# Side-chain replacements in a minibinder against a Galdieria ubiquitin-like protein

The starting design was a 75-residue minibinder that laid a short strand and two helices against its target, a ubiquitin-like domain-containing protein from Galdieria. All structures and binding outcomes described here were predicted by computation, and none was measured.

Target sequence: MEGLKTEPSTAMSSSLEPNEESKLQITVRDGEGGQMTFRVKKSTKMRKLMSNYCEKQGVAYGTYRFTLDGKRINENDTAETLQMEDGDCIDAFLYQQGGGSRAFGYKSE

Starting binder sequence: DFIYAAYKPNPEKYSPRQIYMLIDSYYDIRRLIEAYERKAARGEMTEEDREDYEELLEALEEAERLLREVRRRLQ

Computed backbone of the complex, before any changes:
Amino acid sequence: MEGLKTEPSTAMSSSLEPNEESKLQITVRDGEGGQMTFRVKKSTKMRKLMSNYCEKQGVAYGTYRFTLDGKRINENDTAETLQMEDGDCIDAFLYQQGGGSRAFGYKSE
Amino acid sequence: DFIYAAYKPNPEKYSPRQIYMLIDSYYDIRRLIEAYERKAARGEMTEEDREDYEELLEALEEAERLLREVRRRLQ
């Protein structure tokens, strides 16, 4: 398995301290009223959430644009830098600038 | 490590895509649960692992409930 397991924290697996990061749930709303809820640490890069969402939708990373209260989320943002709280919702929109280049990663995945 | 994703379809409209998303989420949750159970069998579970495992069990129950609801409404 490719296992994108190249974790940045490989050296830190057991060095937790009293101020360890809490986890929170972030909900991504789709255009059909469905919701995908992610549980992440506040330090997790939003790229991980966004790429996982695209993978589950069967499309290439970059196919969706994500917003929090109308403000675009970038891949290096984290729940901490965005000041998100447990249960916050993100909206996912199709990024349509790639029109002819297959915005969907449908059956080729 | 990155945790899990759980899907909740729109209860007013169960499109084929939403059903696929729910099924995919269900199997992802099961896969994670199985990984934790293997870790437990090796005696390697931490307290954080147990908390995560218990949350996954709850997520699995919810996913199973949603799958039953979808099946019932598509008949």

Binder Y4, A6 and K8 formed backbone hydrogen bonds with target R39, T37 and Q35, pairing strand with strand. Binder F2 rested on a hydrophobic patch formed by target F38, V40 and L49. Acidic side chains on the binder's first helix met target K56, and those on the second met target K23 and R39. Each variant was made from the best design so far, termed the working design.

(1) Modelling placed D52T about level with the starting design. The aspartate had formed salt bridges with target K23 and R39, whereas threonine only grazed K23. Those bridges may have been worth little, or a new backbone hydrogen bond between binder I3 and target R39 may have compensated. The replacement was not kept.

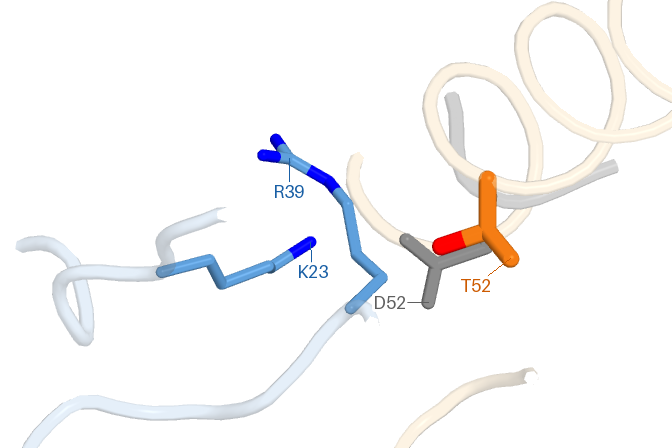
D52T beside target K23 and R39, with the old side chain gray, the new one orange and target residues blue. These views use one predicted model apiece and draw its polar contacts as dashes; a bond that most other predictions lack is treated as absent in the text.

(2) Following A6L+N10S+M21Y+D52Y, the complex was predicted to be less stable. The original residues had touched the target at widely spread sites, including T37, E32, M36 and K23. The variant could not be placed reliably on the target, so no contacts were available to explain the loss.

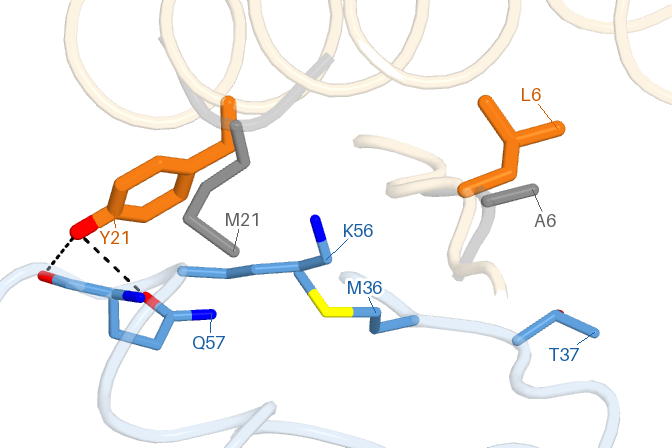
M21Y and A6L with target M36, T37, K56 and Q57.

(3) With I3M+M21L, affinity was expected to rise, and this variant became the working design. Binder I3 had lain against target K23, R39 and V40; M3 reached target F38, V40, K48, L49 and N52, covering the patch first occupied by binder F2. Binder L21 kept only target K56, losing M36 and Q57, while binder D1 gained a hydrogen bond to target K48. Flexible methionine plausibly suited the patch, although neither replacement was tested alone.

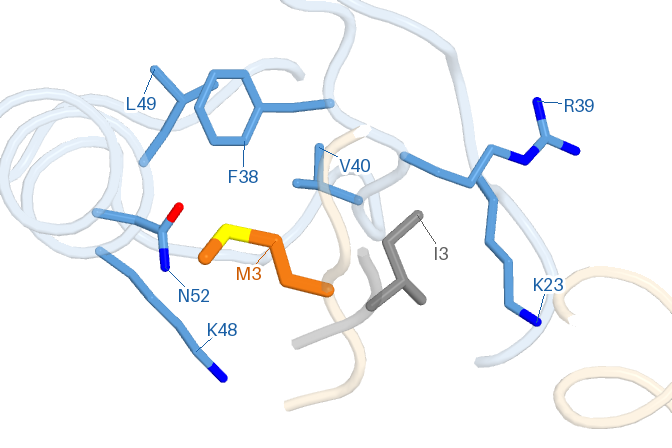
I3M with target K23, F38, R39, V40, K48, L49 and N52.

(4) For A6T+A63R, the predicted change in binding was a decrease. Threonine preserved the backbone bond to target T37, and binder position 63 had no lasting target contact as either residue. Elsewhere, binder Q18 left target E32 and binder E48 lost target K41, although binder D52 gained a bridge to target R39. Neither replacement could be singled out.

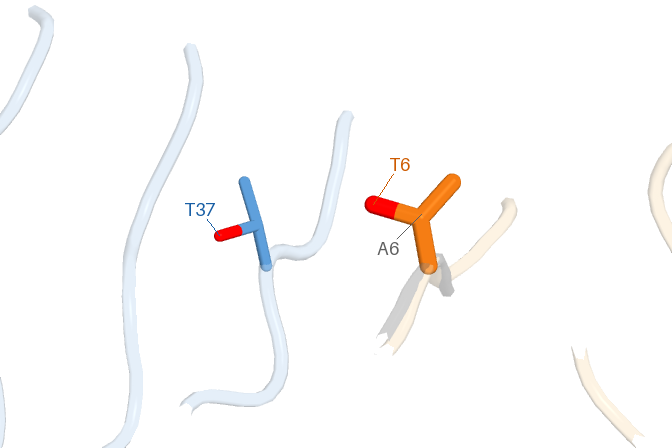
A6T beside target T37.

(5) A5T+Q18N was likely a setback. Like alanine, T5 sat against target M36, F38 and K56, and it added a hydrogen bond to that lysine. The shorter N18 no longer reached target E32. Either this loss or a branched, polar residue in a largely hydrophobic site may have outweighed the new bond.

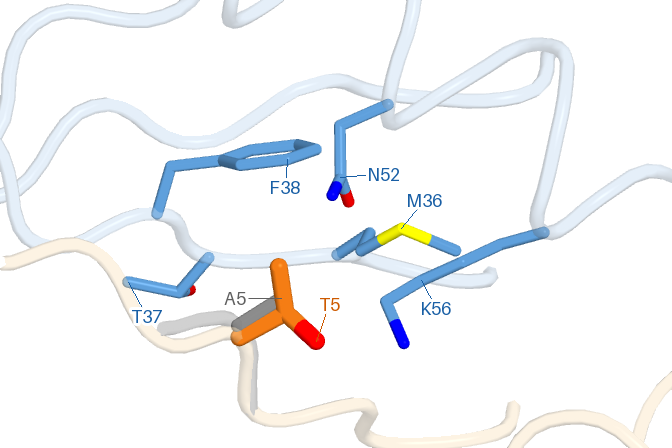
A5T with target M36, T37, F38, N52 and K56.

(6) The calculations put K8P below the working design. The backbone hydrogen bond to target Q35 disappeared, the binder shifted, and its A5 lost target M36 and K56 while its F2 found new contacts. Proline lacks an amide hydrogen and constrains the backbone, which probably disrupted the strand pairing.

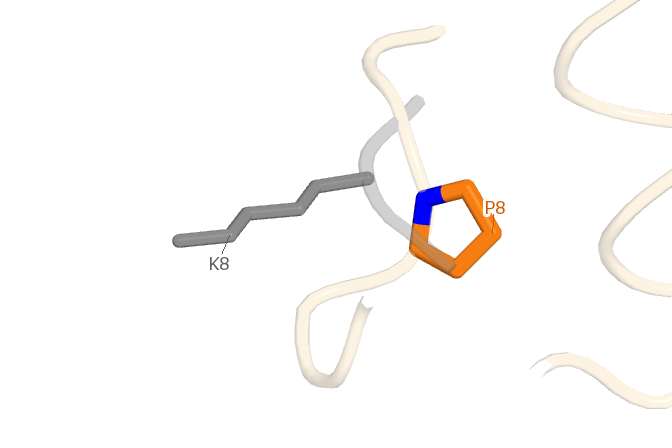
K8P, with the earlier binder superimposed on the new pose.

(7) After S25V, the modelled complex was more stable, and the replacement was carried forward. Serine had scarcely reached target K56, whereas valine packed against it, presumably using the hydrocarbon portion of the lysine. Binder F2 also gained target K41. The improvement came despite binder A5 losing target M36 and K56, and binder Y7 losing its hydrogen bond to target D30.

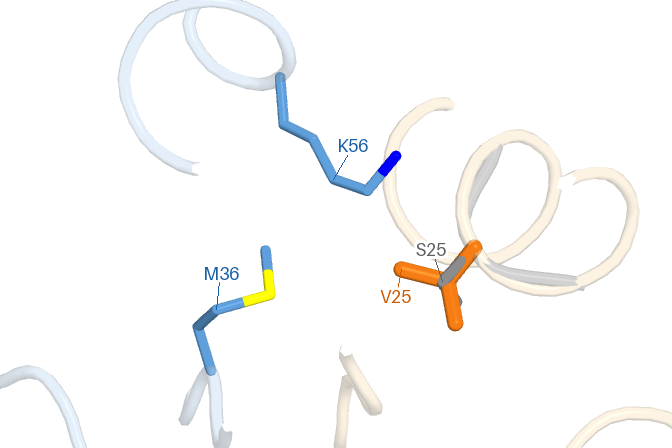
S25V with target M36 and K56, the earlier binder superimposed on the new pose.

(8) A binder carrying D1L+F2Q+D24E+E48N was expected to lose affinity. L1 gave up hydrogen bonds to target T44 and K48, while E24 and N48 lost salt bridges to target K56 and K41, respectively. A new backbone bond from Q2 to target K41 apparently did not compensate. Retaining the charge at binder position 24 was not enough to retain its bridge.

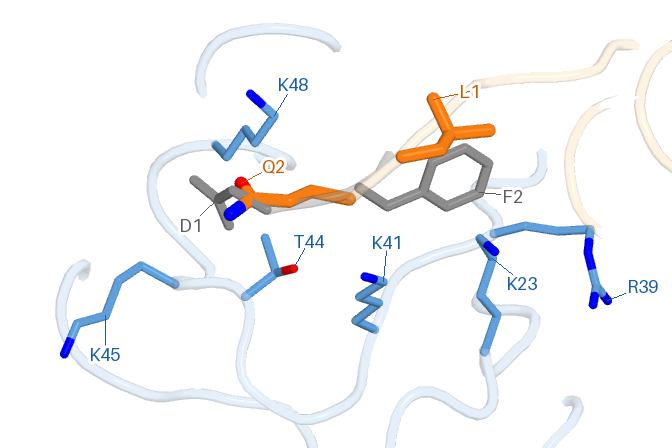
F2Q and D1L with target K23, R39, K41, T44, K45 and K48.

(9) The computed effect of Y4M+E51L on binding was a large decrease. Tyrosine had both lain against target R39 and paired with its backbone; methionine instead touched target K56. Binder position 51 made no persistent contact before or after, so disturbed strand pairing was the likelier cause.

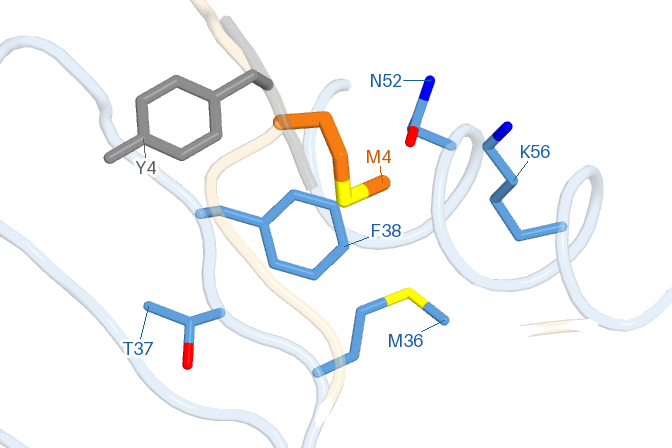
Y4M with target M36, T37, F38, N52 and K56, the earlier binder superimposed on the new pose.

(10) D52E+Y53M was predicted to be a major setback. The longer acid bridged target K23 and R39 instead of K23 and K41, and the binder moved, its F2 losing target K23 and K41 and its V25 losing target K56. Binder position 53 stayed off the interface, but its replacement could have altered packing within the binder.

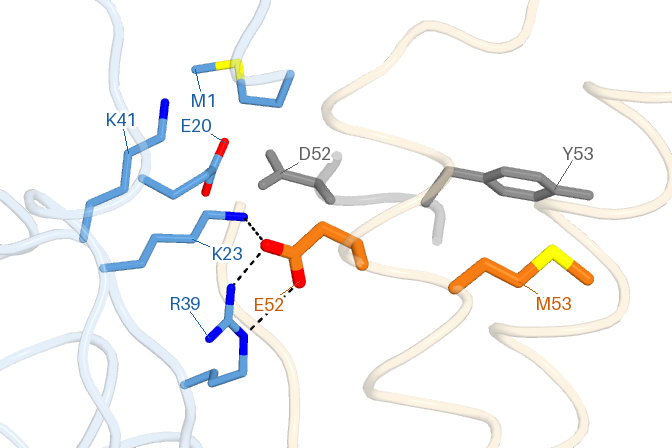
D52E and Y53M with target M1, E20, K23, R39 and K41.

(11) Prediction ranked K8A+E55M below the working design. Alanine, unlike proline, preserved the backbone bond to target Q35. M55 still touched target R39 but could not form the glutamate's salt bridges to K23 and R39. Binder V25 also left target K56, and either loss might have contributed.

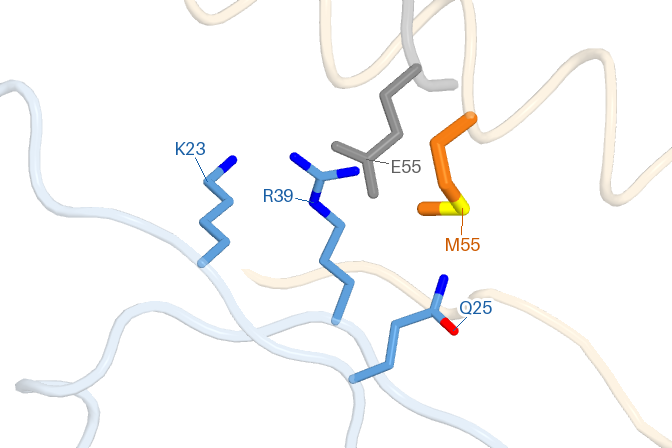
E55M with target K23, Q25 and R39.

(12) Following M3I+A5S+D24L+E55D, the computed complex was less stable. I3 stayed on the hydrophobic patch but missed target N52, and S5 put a hydroxyl beside target M36 and F38. L24 touched target K56 without a salt bridge, while D55 bridged target R39 but no longer K23. Several small penalties may have accumulated.

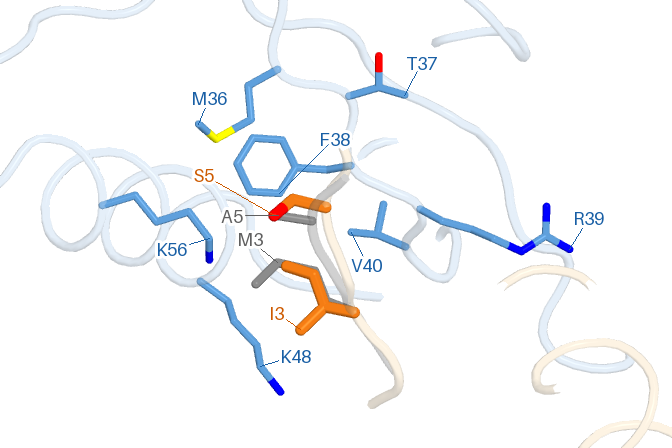
M3I and A5S with target M36, T37, F38, R39, V40, K48 and K56.

(13) With A6T+K13N+I19V+E55S, predicted affinity rose, and all four replacements entered the working design. T6 kept the backbone bond to target T37, N13 and V19 remained off the interface, and S55 touched target R39 without the former salt bridges. The benefit may have been indirect, since binder A5, N10 and R17 gained contacts with target M36, E32 and D30, respectively. A6T had also appeared in a poorer variant, and no single replacement could be credited.

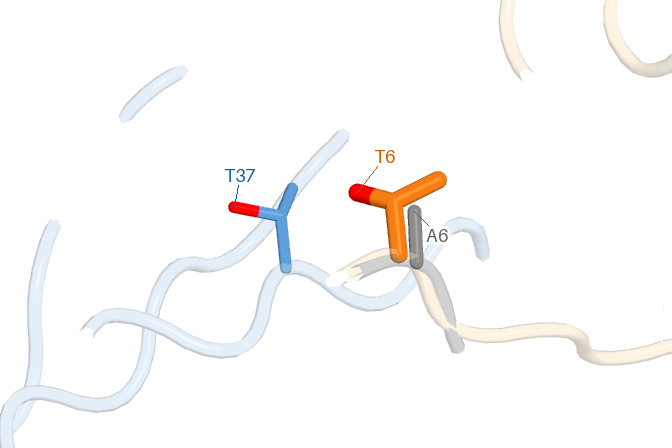
A6T beside target T37.

(14) For F2Y+Y7F+P9M+L21M, the modelled change in binding was a steep decline. Y2 lost target K23, M21 exchanged target K56 for Q57, and M9, like the proline, only brushed the target. F7 kept the ring's contacts with target G34, Q35 and M36. Binder N10 and S15 both lost hydrogen bonds to target E32, suggesting a loosened binder loop.

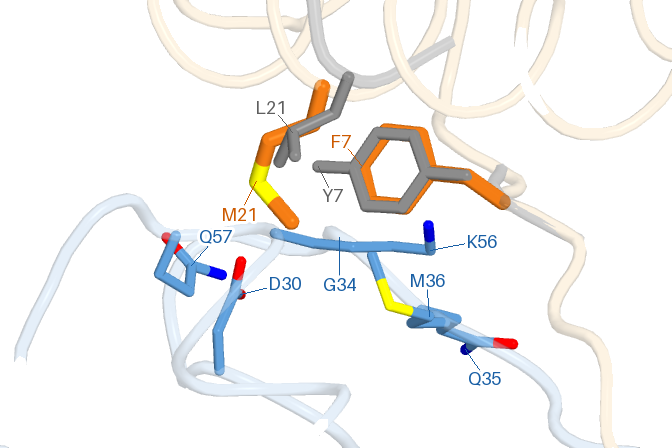
Y7F and L21M with target D30, G34, Q35, M36, K56 and Q57.

(15) D28F was likely a step backward. Aspartate had formed a salt bridge with target K56, whereas phenylalanine found no lasting partner. Although binder D52 gained a bridge to target R39, this single replacement suggested that the charge pair at binder position 28 mattered.

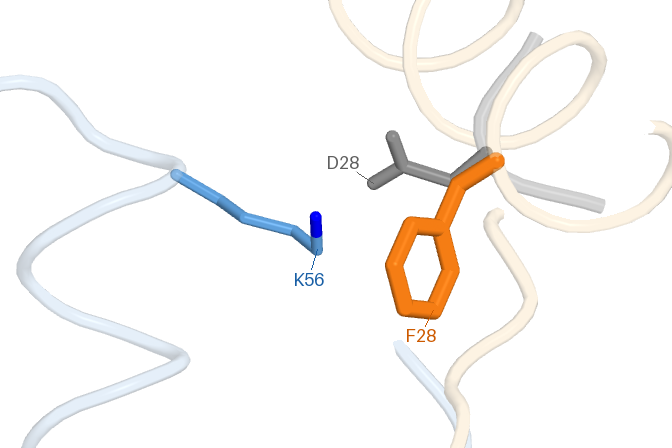
D28F beside target K56.

(16) Modelling placed A5S+T6M+K8N+D28E far below the working design. The replaced residues had contacted target M36 and F38, paired with T37 and Q35, and bridged to K56. No dependable bound arrangement emerged for the variant, leaving the cause unresolved.

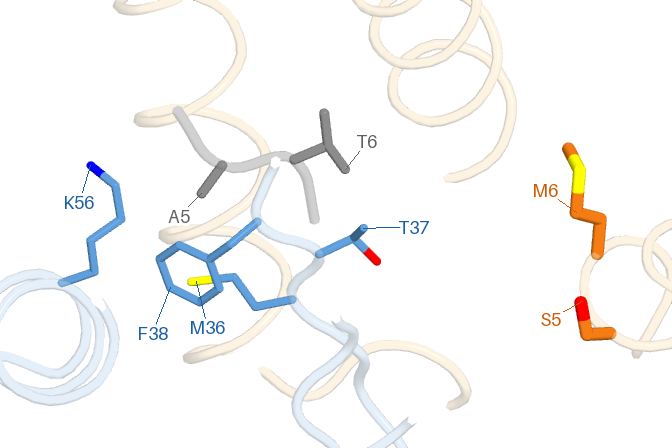
A5S and T6M with target M36, T37, F38 and K56, the variant superimposed on the earlier design's pose.

(17) After Y20A+A40R, the complex was predicted to be about equally stable, and the working design was retained. Neither position in the binder's first helix engaged the target consistently before or after, which probably explained the tolerance of such different side chains.

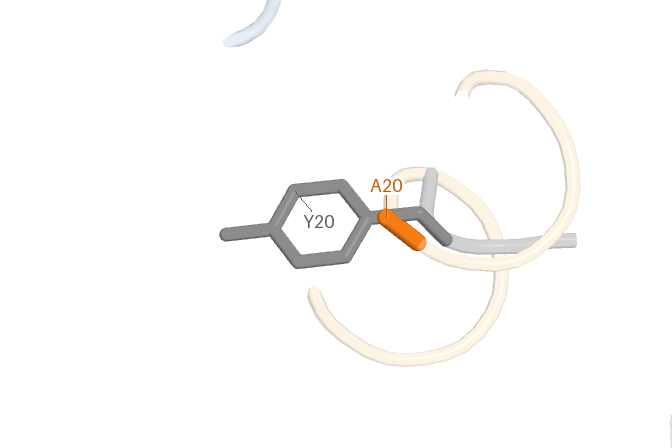
Y20A in the binder.

(18) A binder bearing T6Y+Y7F+V25N+S55F was expected to have much lower affinity. Y6 kept its backbone bond and added packing on target T37, F7 retained its contacts, and F55 reached target Q25 as well as R39. However, binder N25 and L21 both lost target K56, and binder R17 lost its salt bridges to target D30 and E32. The added aromatic contacts apparently could not offset these losses.

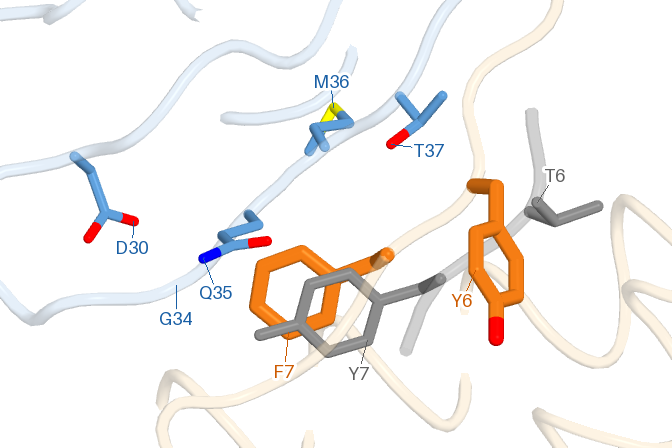
Y7F and T6Y with target D30, G34, Q35, M36 and T37.

The best design was variant 13, which carried I3M+A6T+K13N+I19V+M21L+S25V+E55S relative to the start. It was predicted to bind far better than the starting design, with a confidently modelled interface.

Final binder sequence: DFMYATYKPNPENYSPRQVYLLIDVYYDIRRLIEAYERKAARGEMTEEDREDYESLLEALEEAERLLREVRRRLQ

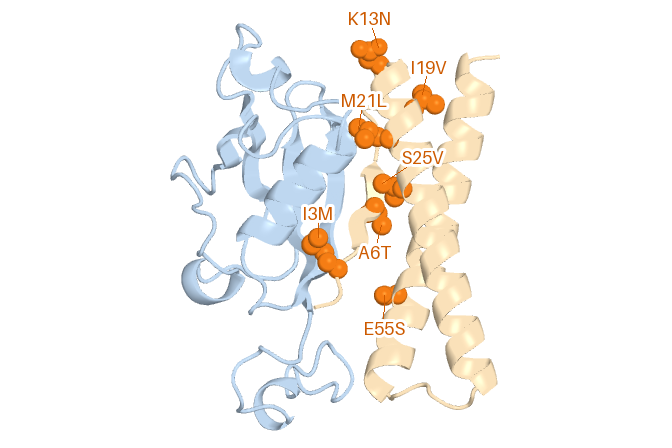
The final complex, with the target pale blue, the binder pale orange and side chains that differ from the start as orange spheres.

Overall, the predictions favored a binder strand whose positions 4, 6 and 8 paired with target R39, T37 and Q35, with tyrosine retained at 4 and 7 and a small alanine at 5. Just ahead of it, they favored methionine at 3 on the patch of target F38, V40 and L49, with binder D1 bonded to target T44 and K48. Target K56 was best surrounded by aliphatic side chains at binder 21 and 25 and aspartates at 24 and 28, while polar binder residues N10, S15 and R17 engaged the region of target D30 and E32. Binder acids E48 and D52 faced target lysines, although D52 had proved replaceable in the starting design and a small serine sufficed at 55.

The clearest things to avoid, each shown by a single replacement, were proline at binder position 8, serine instead of valine at 25 and phenylalanine instead of aspartate at 28. Replacing binder Y4, making position 5 polar and lengthening the interface aspartates also accompanied weaker predicted binding, but only in combinations, so those cautions were less certain.